Scientist: The target is a DUF2555 domain-containing protein from an unclassified Synechococcus, with this sequence: MASPAITSEQLESFDEASVAVLAQRLEDDDYPNPFAGLGDWHLLRALAIHRPELTRPYVHLIDQEPFDED

The starting design is a 93-residue minibinder: MTKKERRRRQTRILRRVLRIAERRALRRGATSREANKALIRRVLARMERRNPELRRMFEENPDAEEELREYMEWYLSNIIELYLRRRRRRRRR

Structure prediction before any mutation:
């Protein structure tokens, strides 16, 4: 928890191939527990903010309306 | 409902909690660590009241609520900083 992997350096290291691998894991949605998928999802969202050109094909995985908007 | 389907539903609920906290933090403009902690407490309290599945998740795993709270602090800090950097880049254009 004290050392999350999502840094500018990590985000800059992604390319079309590695984003596709990340997106495929999220599409499969076959994580071992509820928290395991949060990291991949968080990473894809961070990429969408920092490097939107790489994530444009994966909008369906990142732009979800909040549940029970308050 | 299968075990896999239950885990997927739980994951979607956790993602929704994070997105609600994110939207509220961005709308308020508050970025301090203390402001984020207060926001997180309010969002979690509300979501626990409205979502029996979330309450069940925390009952079944007593450490899960603290784990999620700590993750939400990190998530907000990370995501908000990325938005602020993007906003600064757009203004320079």
């Amino acid at each position: 928890m004290a050392s999350p992997a999502i840094t500018s350096e990590q985000l800059e290291s992604f390319d079309e191939a590695s984003v596709a691998v990340l997106a495929q894991r999220l599409e499969d949605d076959d994580y071992p527990n509820p928290f395991a998928g949060l990291g991949d999802w968080h990473l894809l969202r961070a990429l969408a903010i920092h490097r939107p050109e790489l994530t444009r094909p994966y909008v369906h995985l990142i732009d979800q309306e909040p549940f029970d908007e308050d | 409902m299968t075990k896999k389907e239950r885990r997927r539903r739980q994951t979607r609920i956790l993602r929704r909690v994070l997105r609600i906290a994110e939207r509220r933090a961005l709308r308020r403009g508050a970025t301090s660590r203390e402001a984020n902690k207060a926001l997180i407490r309010r969002v979690l309290a509300r979501m626990e009241r409205r979502n029996p599945e979330l309450r069940r998740m925390f009952e079944e795993n007593p450490d899960a609520e603290e784990e999620l709270r700590e993750y939400m602090e990190w998530y907000l800090s990370n995501i908000i900083e990325l938005y602020l950097r993007r906003r600064r880049r757009r203004r320079r254009r």

Where does it sit?

Colleague: Mainly through helices 1 and 4, it covers target F35, L38, W41, H42, R45 and I49, a largely nonpolar surface flanked by acidic stretches. All structures and binding outcomes here are computed predictions, not measurements.

Scientist: The first round mutates the binder with R16->W/R86->M. R16 grazes target E65 and P66, and R86 rests on target I49. How would you characterise the outcome?

Colleague: Predicted binding is impaired, so the starting design remains the reference, our best so far. W16 settles against target P66, but M86 only brushes target I49 and H50. The loss at I49 may outweigh the gain, though neither mutation is isolated.

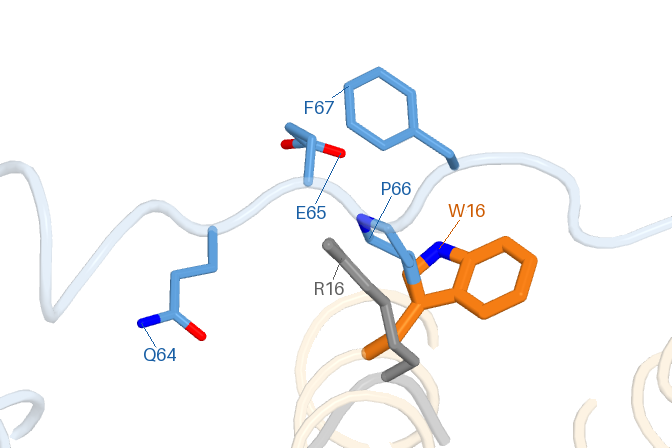
R16->W beside target E65 and P66, with the old side chain gray, the new one orange and target residues blue. Dashes in these pictures mark polar contacts in a single prediction; some don't hold up in repeat predictions, and the text doesn't count them.

Scientist: In helix 1, L14 nestles against target P34, F35 and L38, while R46 in helix 2 forms a salt bridge with target D70. Does L14->A/R46->E do anything to binding?

Colleague: Yes, it greatly weakens predicted binding, and no reliable bound arrangement emerges. Alanine probably leaves a hydrophobic gap, and glutamate may repel target D70.

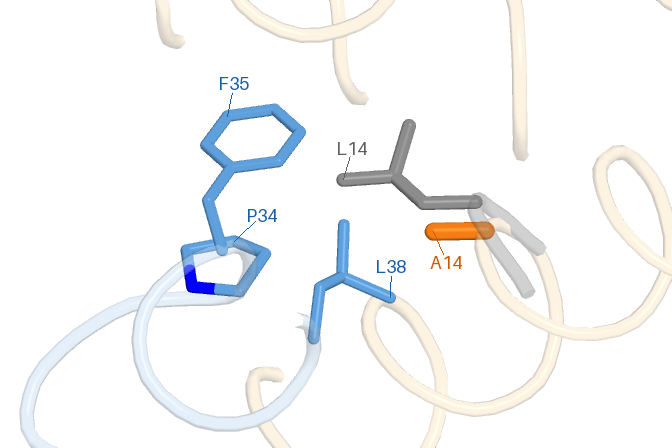
L14->A with target P34, F35 and L38.

Scientist: In helix 4, Y71 hydrogen-bonds to the target's L38 backbone and H42. Y75 lies against target W41 and H42 and hydrogen-bonds to R45. Does Y71->H/Y75->K favour or disfavour binding?

Colleague: It disfavours binding in the model, and the binder shifts. H71 only skims target P4 and G39, K75 lies against target I6 and H42, and binder T11 loses its hydrogen bond to target P34. The two large rings may be needed to seat the helix.

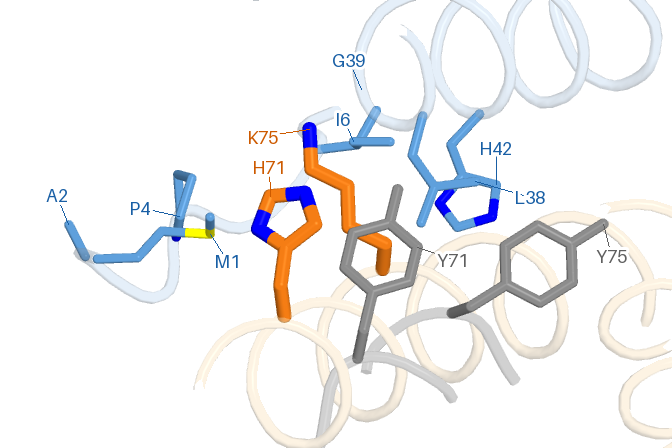
Y71->H/Y75->K with target P4, I6, L38, G39 and H42.

Scientist: K4 forms a salt bridge with target D30, E22 forms one with target R45, and R89 grazes target I49 and H50. Tell me if K4->I/E22->I/R89->E compromises binding.

Colleague: Yes, predicted binding is severely compromised. The isoleucines hardly reach the former partners, E89 has no lasting contact, and binder L68 and Y75 come away from target F35 and W41. Losing both charge pairs is a plausible cause.

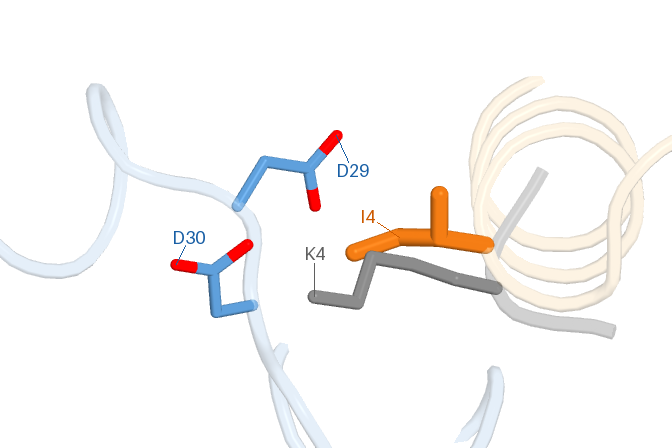
K4->I beside target D29 and D30.

Scientist: W74 touches target P4, I6 and H42, and N78 hydrogen-bonds to the target's I6 backbone and H42. Is complex formation favoured or disfavoured by W74->A/N78->T?

Colleague: Neither, by the prediction, so the reference stays. A74 makes only faint contact, while T78 leans on target I6 and H42 without the hydrogen bonds. The big ring and those bonds appear dispensable, at least in this combination.

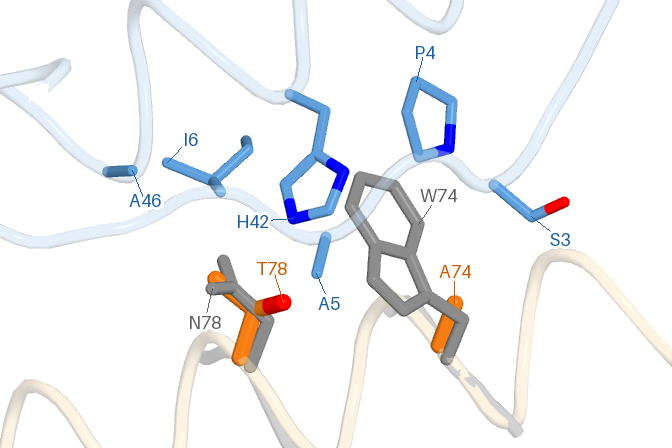
W74->A/N78->T with target P4, I6 and H42.

Scientist: R8 pairs with target D29 and hydrogen-bonds to the backbone there, R16 grazes target E65 and P66, and L82 sits among target L11, A46 and I49. Does R8->N/R16->Y/L82->W strengthen binding?

Colleague: No, predicted binding gets much weaker, and the binder cannot be placed with confidence. Tryptophan may overfill the leucine's space, and asparagine cannot replace a salt bridge.

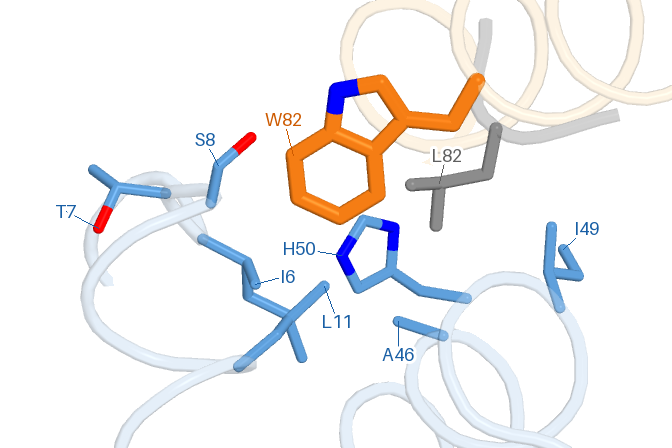
L82->W among target L11, A46 and I49.

Scientist: R24 touches target D70, and E67 touches target F35. What is the outcome of R24->Q/E67->A?

Colleague: Predicted binding is essentially unchanged, and the pair is not kept. Neither new residue holds a contact, which suggests that both old contacts contribute little.

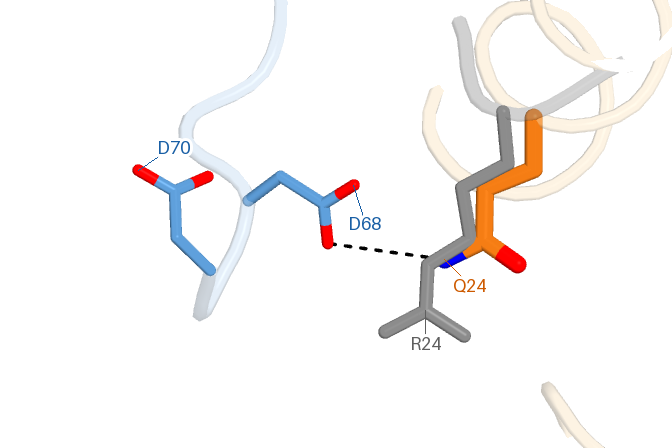
R24->Q near target D68 and D70.

Scientist: E22->V/E67->Y replaces the partner of target R45 and that same neighbour of target F35. Does it affect binding at all?

Colleague: Yes, it sharply weakens computed binding, leaving no trustworthy complex to inspect. Both rounds that remove E22 fare badly, which points to its salt bridge, although a bulky Y67 could also be responsible.

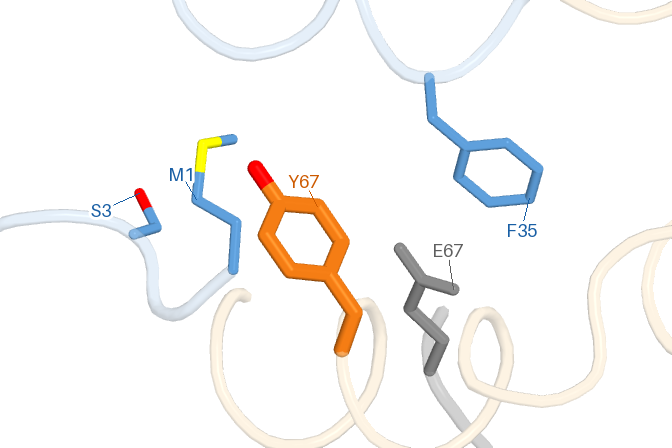
E67->Y with target M1, S3 and F35.

Scientist: I79 fits against target H42, R45, A46 and I49. L82 shares the latter two, and R8 pairs with target D29. Does R8->Y/I79->E/L82->Y favour or disfavour binding?

Colleague: It strongly disfavours binding in the prediction, with no dependable placement. Burying glutamate against a nonpolar surface is probably costly, and once again a salt bridge is removed while position 82 gains bulk.

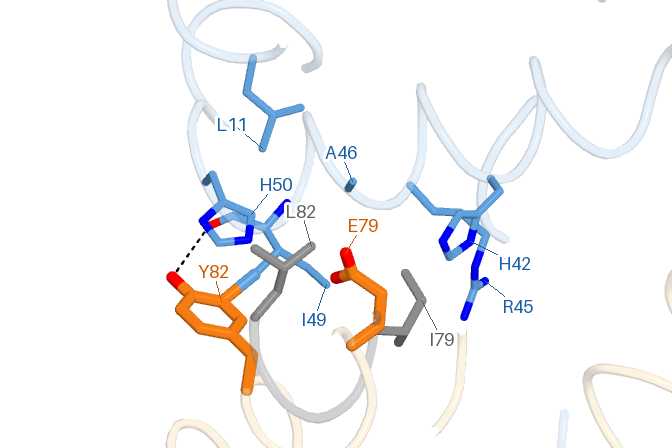
I79->E/L82->Y with target H42, R45, A46 and I49.

Scientist: Take E67->V/I79->Y/Y83->W. E67 touches target F35, I79 fills the patch around target A46, and Y83 hydrogen-bonds to target R45 and touches I49. Is binding compromised?

Colleague: Yes, it is predicted to suffer. V67 loses contact, Y79 keeps only target I49, and W83 scarcely reaches that residue. Binder N78 also loses its hydrogen bond to target H42. The larger rings may fit this surface poorly.

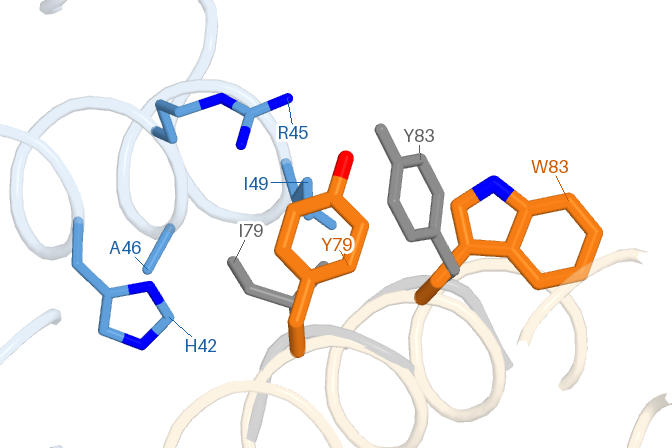
I79->Y/Y83->W facing target H42, R45, A46 and I49.

Scientist: R7 hydrogen-bonds to the target's Y31 backbone and touches P32 and N33. R16 makes only glancing contact, and E70 has no stable partner. Is complex formation favoured or disfavoured by R7->I/R16->V/E70->Q?

Colleague: Neither; modelled formation is about the same, and the reference stands. I7 lies along target P32, N33 and P34, V16 brushes target P66, and Q70 stays free. Nonpolar contact may substitute for the lost hydrogen bond.

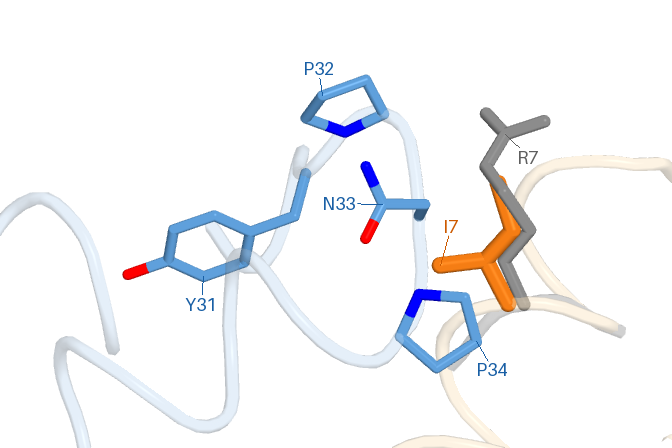
R7->I along target Y31, P32, N33 and P34.

Scientist: P52, in helix 3, has no lasting target contact, while I79 meets target H42, R45, A46 and I49. Does P52->K/I79->M strengthen binding?

Colleague: Yes, it strengthens predicted binding, and this becomes the reference. M79 touches target H42, R45 and I49, K52 stays free, and binder L82 loses target L11. Those contacts don't explain the gain. Flexible methionine might fit more comfortably, or removing proline might steady helix 3.

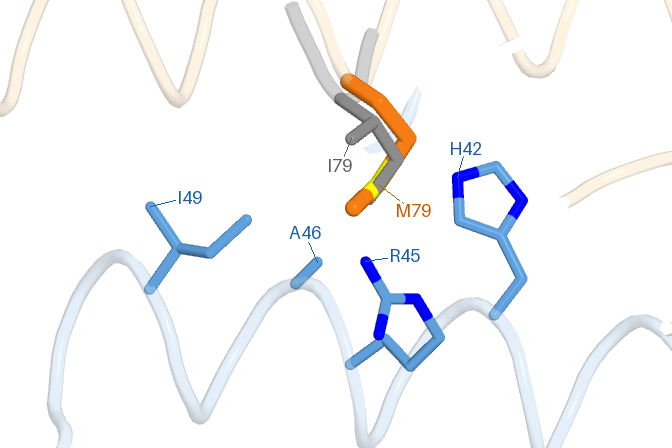
I79->M with target H42, R45, A46 and I49.

Scientist: On that reference comes Y71->R/Y75->Q/N78->D. The tyrosines cover target L38, W41 and H42, and N78 hydrogen-bonds to target I6 and H42. How does it fare?

Colleague: Predicted binding is heavily impaired. R71 keeps only target L38, Q75 keeps only target H42, and binder L18 leaves target L38. D78 preserves both hydrogen bonds, so losing the aromatic rings is the likelier cause.

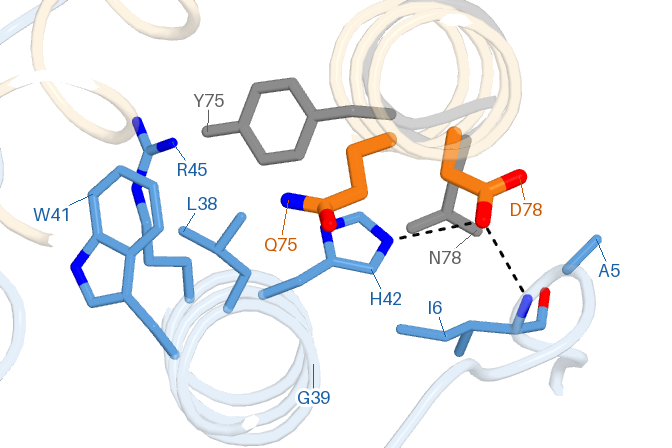
Y75->Q/N78->D with target I6, W41, H42 and R45.

Scientist: R15 rests on target W41, E67 rests on target F35, and N78 links target I6 and H42. Does R15->Q/E67->M/N78->D do anything to binding?

Colleague: Yes, it strengthens modelled binding, and all three mutations join the reference. Q15 keeps target W41 and adds a hydrogen bond to target Q64. M67 lies on target F35, and D78 bonds to target H42 but not I6. Binder R24 also gains a salt bridge to target D68. The added bonds and a greasier partner for target F35 may help, but no single mutation can take the credit.

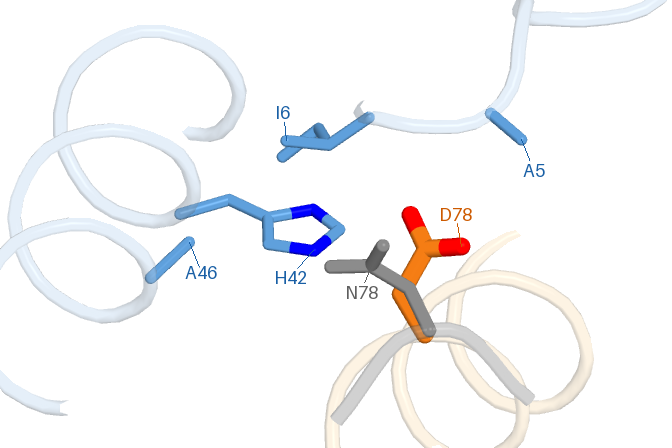
N78->D with target A5, I6, H42 and A46.

Scientist: Q15 now engages target W41 and Q64, R27 grazes target D68, and Y83 engages target R45 and I49. Does Q15->I/R27->K/Y83->Q favour or disfavour binding?

Colleague: It disfavours predicted binding and is dropped. I15 touches target L38 and W41, K27 pairs with target E69, and Q83 keeps target I49. These contacts apparently fail to repay the hydrogen bonds lost to target Q64 and R45.

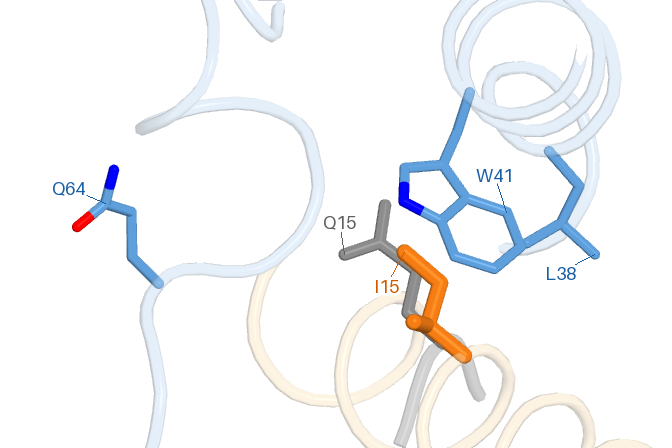
Q15->I with target L38, W41 and Q64.

Scientist: E34, in helix 2, has no stable partner. Y71 rests on target L38 and hydrogen-bonds to the backbone of L38 and G39. Tell me if E34->A/Y71->F compromises binding.

Colleague: No, predicted binding is intact, though no better, so the reference stays. A34 remains free, and F71 sits against target L38, G39 and H42. Given the histidine and arginine rounds, the six-membered ring seems to matter more than its hydroxyl.

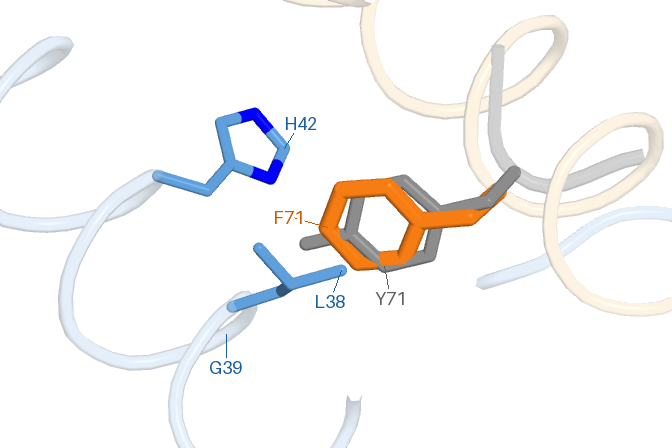
Y71->F against target L38, G39 and H42.

Scientist: Which design is best overall?

Colleague: The one carrying R15->Q/P52->K/E67->M/N78->D/I79->M. It is predicted to bind better than the start, with a confidently modelled interface: MTKKERRRRQTRILQRVLRIAERRALRRGATSREANKALIRRVLARMERRNKELRRMFEENPDAEEMLREYMEWYLSDMIELYLRRRRRRRRR

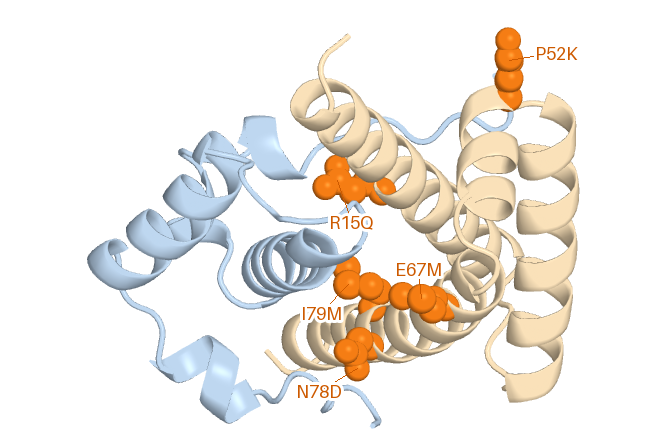
The final complex, with the target pale blue, the binder pale orange and side chains that differ from the start as orange spheres.

Scientist: What does this target want from a binder?

Colleague: The predictions favour a nonpolar centre with matching charges around it, though grouped mutations make each position's role an inference. In helix 1, that means L14 and L18 over target F35, L38 and W41, with Q15 reaching target Q64. In helix 4, it means aromatic rings at 71 and 75 around target H42, M67 on target F35, and M79, L82 and Y83 along target I49. Binder K4 and R8 should stay positive for target D29 and D30, and E22 negative for target R45.

Binder positions 7, 74 and 78 look more tolerant. The predictions argue against shrinking L14, removing those salt bridges, swapping the central tyrosines for polar or charged side chains, putting glutamate at 79, or crowding 79 and 82 with large rings.